Client: What is the target, and where does the binder sit?

Consultant: It is a J domain-containing protein from Terrisporobacter, possibly just one domain of it. The site is a mostly helical surface mixing aromatic and charged side chains. Nothing here has been assayed: all structures and effects on binding are model predictions.

Client: Here is the target: MKNIFRELNIKEDFSEEEVKESYFNLIKKYYDELNVDDSVFFLAQKRIDRVNEAFEIISSIKDFDYLESKYDVLYTICEEYKKKKNYKKALLISDELIDFIPIFPDSYLLKADILVELNEHEEAIRYFEIAEEMEEEVKKDQYIQYLKAQSQIEVKKYEDAIKTLTNITKLYGDNPFFFFDMACCYEELGNEKMYKYYCAKRDKYWKDHGND

And the starting minibinder: RKFDFEDKDDFDLEIFKALFKRFKKKAEKTKNKEDREEFEEMEEEFEELMKGLQDKGDDGDDDDYEQLLEDLYELMDRMWDFFQRVRDDDRDDR

Predicted structure:
């Protein structure tokens, strides 16, 4: 029988934190080695599967939360790949997160965020909308809604973007960064009155806050 | 939690990154060479500010970080003025 302690690079007297740290290091290592178009791909995937199996067994024996722990690890690694601009691996892991726990809106938002970085705005909007369907609080998240609006602007859905930005402005108040976006949307729609309105709002904002 | 991608300073930073991408796309459509050179200088300044904010965000010296955020607001203001001027010139050509 395989030794699960050896698979996870731990001793029998492990703590939960030691297992989680070793799991993180091993999974990150094998994702770093992963080459999607190479014969080594199967070998790296096989190692990932064995480490995941060992982690699940140890979690069961020690009665700590396997689902939350694995999710947190994969999410962290996905964020690290996103920071390094390794979007191919970030997308791969975001898809693993969706497959692992398909009812968590966070995974769909993570994928949408990566798609925005890739300028895949129509697809990003779809993933934002999936998450919104799963959890109403997504519609109240200022950052997520701003990213959605940016994607809507990029695909020339200017009326949708105005609605999105107006909704979050009603919740959180004016944000001067939004004045430019609103002005740009109205300019593209040919609404000179509203374009000038947002230019004036921006000028008033700086007069009130920028008297330096 | 994922819906709170980061704290408030990171929120403003991400918003400005997104806004800058759109500024860059609009600048690529500008045919005037002097206008493009002016935007390229703002782009260099943006990249220096983002690098500085990234470095400070990890260790957090509040005074230096606050100054970089103020410089970012000033850059956004200059980019808006730039595009207002470019837009007004285009409208005069009608």
């Amino acid at each position: 029988m395989k030794n699960i302690f050896r698979e996870l690079n731990i001793k029998e007297d492990f703590s939960e934190e030691e297992v989680k740290e070793s799991y993180f290091n091993l999974i990150k290592k094998y994702y770093d080695e992963l080459n999607v178009d190479d014969s080594v791909f199967f070998l790296a995937q096989k190692r990932i599967d064995r480490v995941n199996e060992a982690f699940e067994i140890i979690s069961s024996i020690k009665d700590f939360d396997y689902l939350e722990s694995k999710y947190d690890v994969l999410y962290t690694i996905c964020e690290e790949y996103k920071k390094k601009k390794n979007y191919k691996k970030a997308l791969l892991i975001s898809d693993e997160l969706i497959d692992f726990i398909p009812i968590f809106p966070d995974s769909y938002l993570l994928k949408a965020d990566i798609l925005v970085e890739l300028n895949e705005h129509e697809e990003a909007i779809r993933y934002f909308e999936i998450a919104e369907e799963m959890e109403e609080e997504v519609k109240k998240d200022q950052y997520i809604q701003y990213l959605k609006a940016q994607s809507q602007i990029e695909v020339k859905k200017y009326e949708d973007a105005i609605k999105t930005l107006t909704n979050i402005t009603k919740l959180y108040g004016d944000n001067p960064f939004f004045f430019f976006d609103m002005a740009c949307c109205y300019e593209e729609l040919g609404n000179e009155k509203m374009y000038k309105y947002y230019c004036a709002k921006r000028d008033k904002y700086w007069k009130d806050h920028g008297n330096d | 939690r994922k819906f709170d991608f980061e704290d408030k300073d990171d929120f403003d930073l991400e918003i400005f990154k997104a806004l800058f991408k759109r500024f860059k796309k609009k600048a690529e459509k500008t045919k005037n060479k002097e206008d493009r050179e002016e935007f390229e200088e703002m782009e260099e300044e943006f990249e220096e500010l983002m690098k500085g904010l990234q470095d400070k965000g990890d260790d957090g010296d509040d005074d230096d970080y606050e100054q970089l955020l103020e410089d970012l607001y000033e850059l956004m203001d200059r980019m808006w003025d730039f595009f207002q001027r470019v837009r007004d010139d285009d409208r005069d050509d009608r």

The first step is K2Y with R22W. What happens?

Consultant: The pair is predicted to diminish binding sharply, leaving no reliable pose. The binder's Arg22, in helix 1, originally hydrogen-bonds to the target's Gln150 and pairs with Asp181. Tryptophan cannot form that salt bridge, though the loop mutation may also contribute.

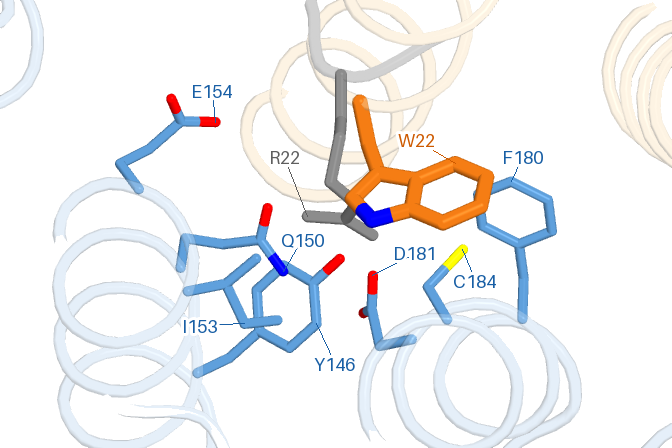
R22W overlaid on the earlier pose near target Gln150 and Asp181, with the old side chain gray, the new orange and target residues blue. These views use one predicted model apiece and draw its polar contacts as dashes; only those that persist from model to model count as bonds in the text.

Client: What about R22F, Y73F and D77N?

Consultant: The predicted effect is strongly negative, again without a trustworthy pose. The binder gives up the charges that pair with target Asp181 and Arg202, plus a hydroxyl in helix 3. Their separate costs are unknown.

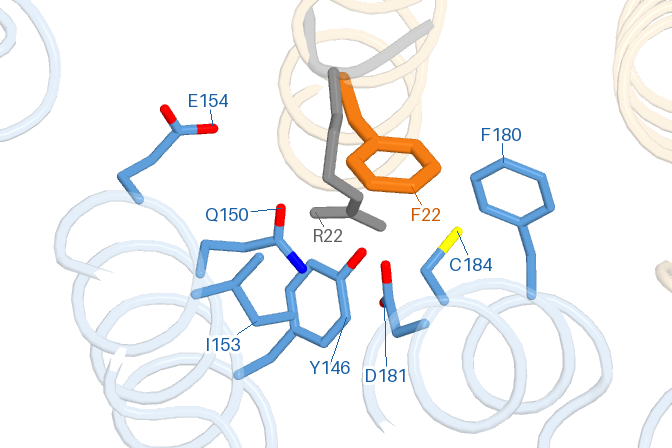
R22F overlaid on the earlier pose, near target Gln150, Ile153 and Asp181.

Client: And F5M, D77G and R91Y?

Consultant: Predicted binding is essentially unchanged. The binder's Met5 still rests on target Tyr143, and Gly77 keeps a backbone hydrogen bond to target Arg202. Salt bridges to the target's Arg202 and Glu192 disappear, suggesting neither is essential.

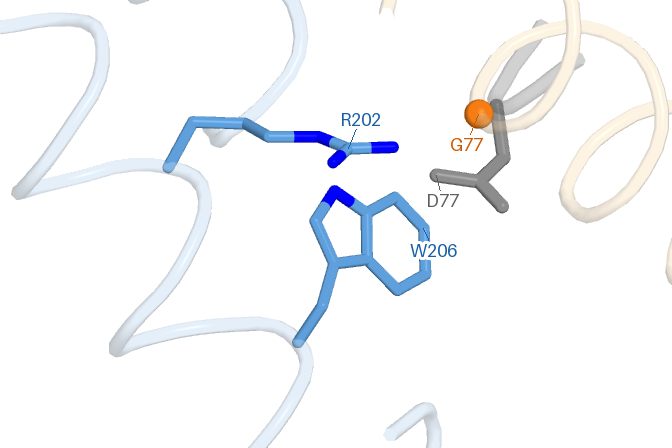
D77G beside target Arg202 and Trp206.

Client: Next come F3D, F16W and W80Y.

Consultant: They are predicted to diminish binding greatly, and the placement becomes uncertain. All three alter hydrophobic contacts: binder Phe3 with target Leu109, Phe16 with Phe177, and Trp80 with Phe179 and Phe180. Putting a charge beside Leu109 is one plausible cost.

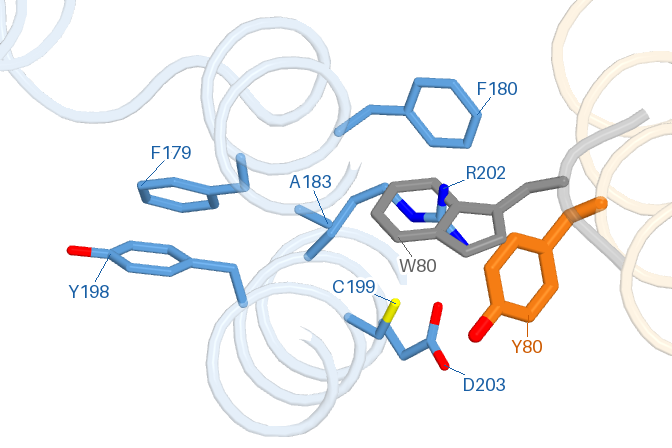
W80Y near target Phe179, Phe180, Cys199 and Arg202.

Client: What if W80Y comes with E14A?

Consultant: The predicted effect is negative. Shortening binder Glu14 removes a like charge near target Glu117, but probably also its packing on Tyr143. With no dependable pose, neither mutation can be singled out.

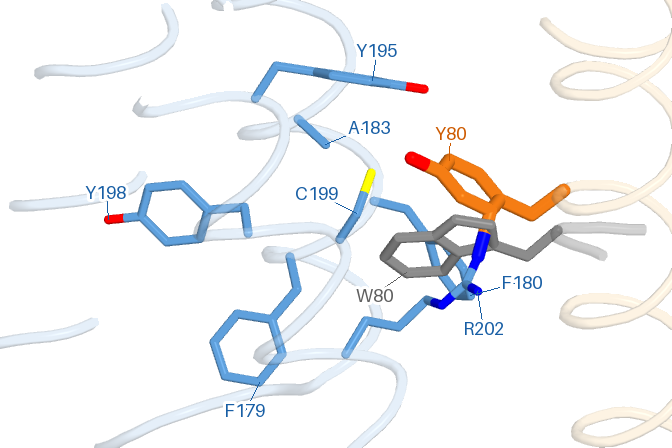
W80Y among target Phe180, Tyr195, Cys199 and Arg202.

Client: How do F3L, A18G and D77N fare?

Consultant: They are predicted to boost binding, and this becomes the current lead. In the binder's opening loop, Leu3 keeps target Leu109, reaches Asp113 and Tyr143, and hydrogen-bonds through its backbone to Tyr75. Binder Gly18 only grazes target Tyr146 and Gln150, while Asn77 holds Arg202 by a hydrogen bond instead of a salt bridge. Better loop packing may help, but the credit is shared.

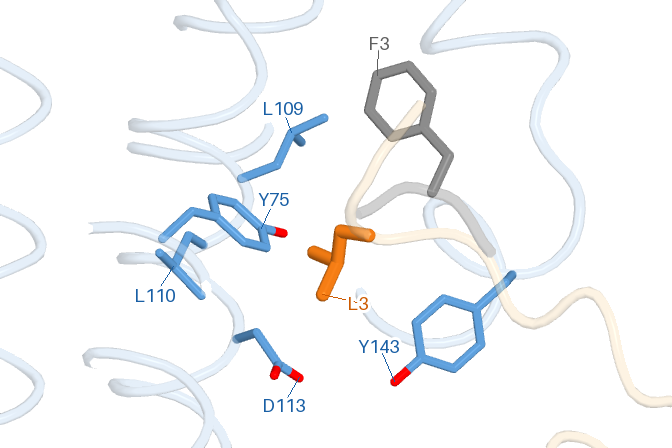
F3L, with the old binder overlaid on the new pose, near target Tyr75, Leu109 and Tyr143.

Client: From that lead, what about K25E and N77D?

Consultant: The predicted effect is negative. Binder Asp77 regains its salt bridge to target Arg202, but Glu25 faces target Glu154, which lysine used to pair with. Turning attraction into repulsion likely outweighs the restored bridge.

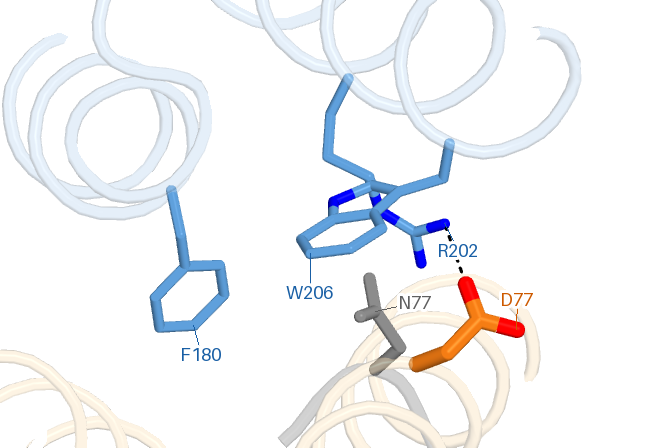
N77D near target Arg202 and Trp206.

Client: And L3F with R22M?

Consultant: These are predicted to diminish binding. Binder Phe3 spreads onto target Leu110 and Ile144 but leaves Tyr143. Binder Met22 lies against target Phe180 and Cys184, abandoning Gln150 and Asp181. Hydrophobic contact seems a poor substitute for arginine's polar bonds.

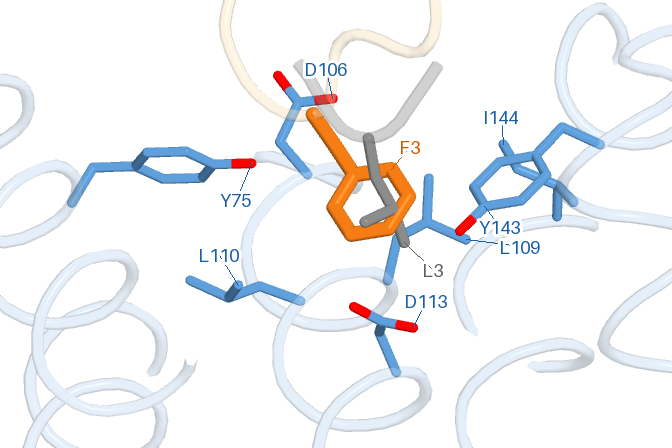
L3F among target Leu109, Leu110, Tyr143 and Ile144.

Client: The next step has F11L, E14Y and N77Q.

Consultant: The predicted effect is heavily negative. In helix 1, binder Leu11 loses the phenylalanine's contact with target Tyr146, while Tyr14 stays on Tyr143. Binder Gln77 touches target Arg202 without hydrogen-bonding. Either loss could matter, and relieving the repulsion near Glu117 does not compensate.

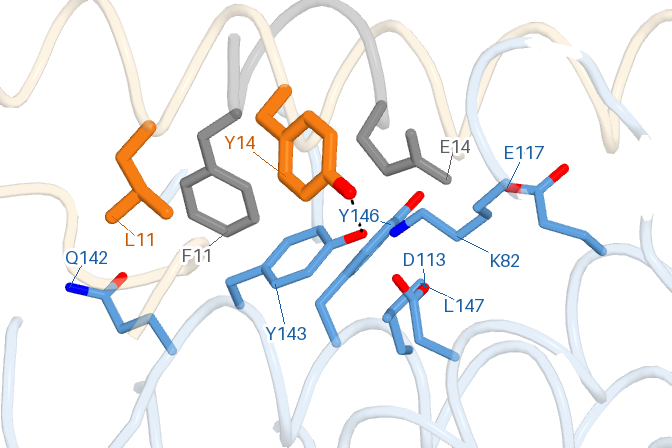
F11L and E14Y near target Glu117, Gln142, Tyr143 and Tyr146.

Client: What do D81E and R87M do?

Consultant: They are predicted to diminish binding. In helix 3, binder Glu81 preserves the bridge to target Arg202. Binder Met87 packs against target Phe180 and Tyr195 but forfeits bridges to Glu187 and Glu192, so that acidic pair probably wants a positive partner.

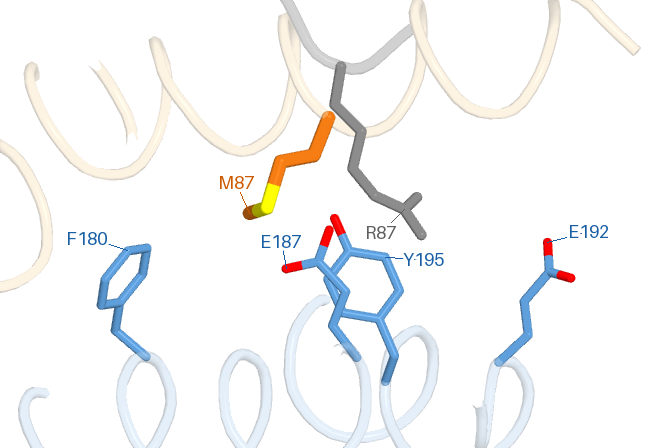
R87M near target Phe180, Glu187, Glu192 and Tyr195.

Client: How about K2F with L19T?

Consultant: The predicted effect is positive, making this the current lead. Binder residue 2 leaves target Tyr71, Asp72 and Tyr75 and settles its new ring against Leu109, Val138 and nearby acidic residues. The smaller Thr19 keeps target Phe177 and Phe180, and binder Arg22 and Phe23 now reach Phe180 too. Burying the ring and making room in helix 1 could both help.

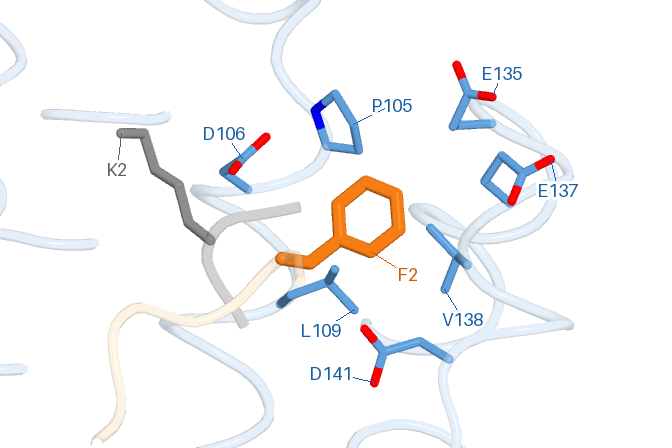
K2F, with the old binder overlaid on the new pose, near target Leu109, Val138 and Asp141.

Client: Then G18A and K21P?

Consultant: They are predicted to diminish binding substantially. Binder Ala18, like glycine, scarcely meets the target, while Pro21 loses lysine's hydrogen bond to target Asn119. Proline lacks the backbone hydrogen a helix needs, so distortion of helix 1 is a reasonable suspect.

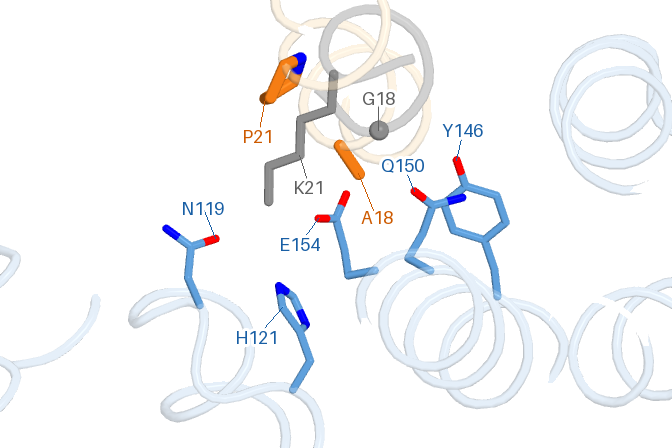
G18A and K21P near target Asn119, Tyr146 and Gln150.

Client: What about R1V and F23I?

Consultant: Predicted binding holds about level, so the current lead stays. Binder residue 1 has no lasting contact either way, and Ile23 takes over the packing on target Phe180. That contact apparently does not require a ring.

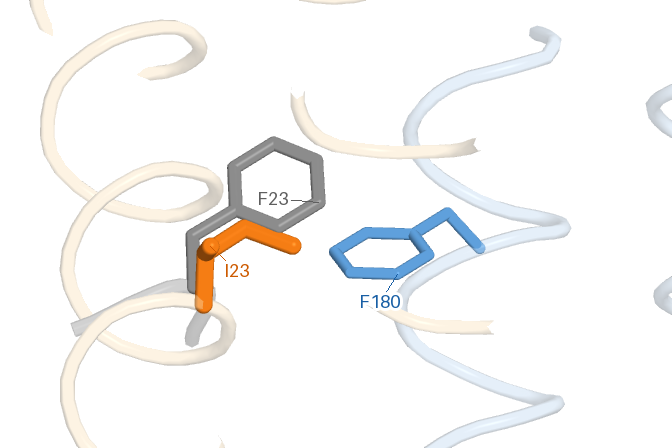
F23I beside target Phe180.

Client: And E74N with W80Y?

Consultant: The pair is predicted to boost binding and becomes the current lead. Binder residue 74 stays off the target. Binder Tyr80 keeps target Phe180, Arg202 and a hydrogen bond to Asp203, trading Cys199 for packing on Asp203. The contacts do not clearly explain the gain. W80Y also appears in two unfavorable steps, so its value may depend on the surrounding sequence.

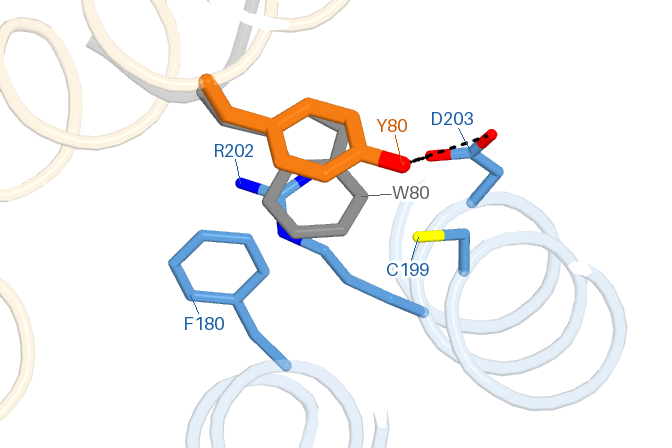
W80Y beside target Phe180, Arg202 and Asp203.

Client: What happens with F11M and G18T?

Consultant: The predicted effect is markedly negative, and the binder shifts. Its Met11 misses target Tyr146, as leucine did. Its Thr18 packs on Tyr146 and hydrogen-bonds to Tyr143, but binder Lys17 loses its bridge to target Glu117. The missing ring or the added bulk may displace helix 1.

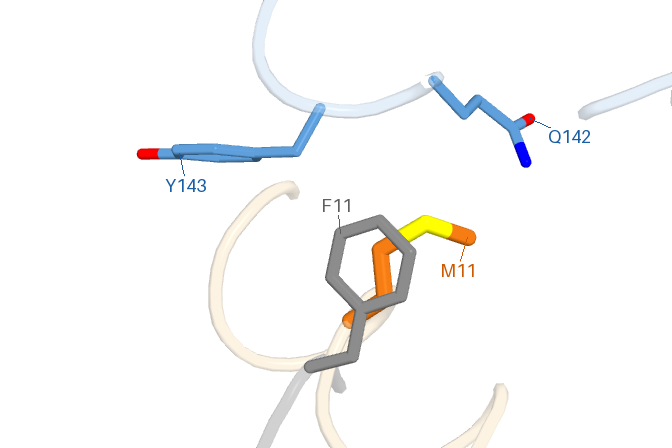
F11M, with the old binder overlaid on the new pose, beside target Gln142 and Tyr143.

Client: And I15V, F23L and Y73K?

Consultant: Together they are predicted to diminish binding. Binder Val15 and Leu23 keep their aromatic partners, but Lys73 moves to target Trp206, leaving Phe177, which tyrosine covered. Thinner hydrophobic cover on Phe177 may be the cost.

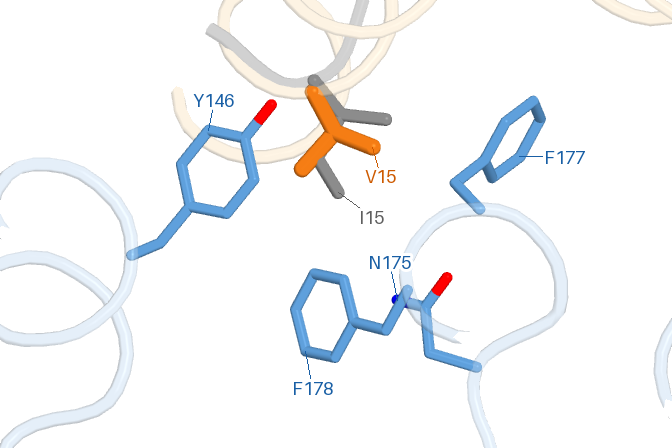
I15V near target Tyr146 and Phe177.

Client: What about F5S, D10L and D12W?

Consultant: The predicted effect is neutral, so the current lead stays. Binder Ser5 hydrogen-bonds to target Asp141, Leu10 packs on Tyr143, and Trp12 on Phe177. The contacts do not reveal why these additions bring no gain.

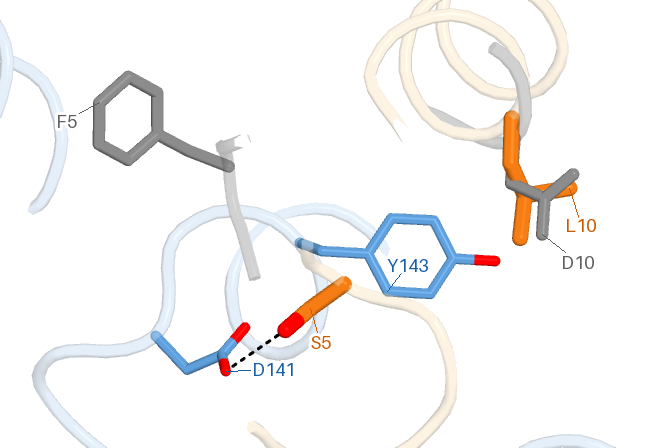
F5S and D10L, with the old binder overlaid on the new pose, near target Asp141 and Tyr143.

Client: Which design is best overall?

Consultant: The one carrying K2F, F3L, A18G, L19T, E74N, D77N and W80Y. It is predicted to bind far better than the start, with a confidently modelled interface.

Its sequence is: RFLDFEDKDDFDLEIFKGTFKRFKKKAEKTKNKEDREEFEEMEEEFEELMKGLQDKGDDGDDDDYEQLLEDLYNLMNRMYDFFQRVRDDDRDDR

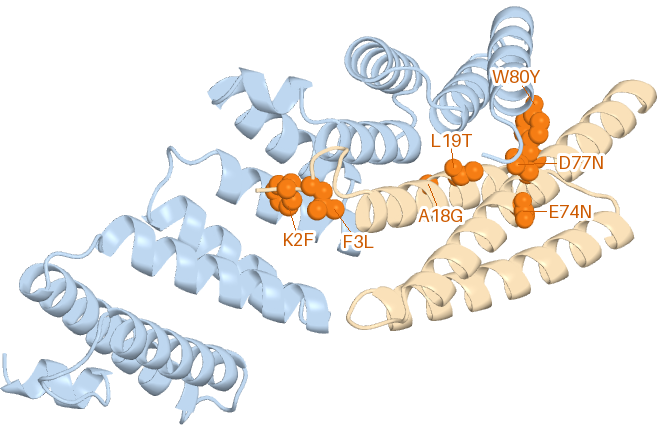
The final complex, with the target pale blue, the binder pale orange and side chains that differ from the start as orange spheres.

Client: So what does this target want from a binder?

Consultant: The predictions favor hydrophobic cover bordered by matched charges, though mutations come in groups, so individual roles are inferred. Binder Phe2 and Leu3 cover target Leu109, Ile144 and Tyr143, and Phe11 reaches Tyr146. Binder Ile15, Thr19 and Tyr73 meet target Phe177, while Phe23 and Tyr80 meet Phe180. Position 18 does well small, and neutral Asn77 suffices for target Arg202.

They also favor positive residues facing the target's acids: binder Arg22 for Asp181 and Glu154, Arg87 for Glu187 and Glu192, and Lys17, Lys26 and Lys29 for Glu117, Glu187 and Glu188. They disfavor hydrophobic replacements for Arg22 or Arg87, losing the ring at position 11, an acid at position 25, and proline within helix 1.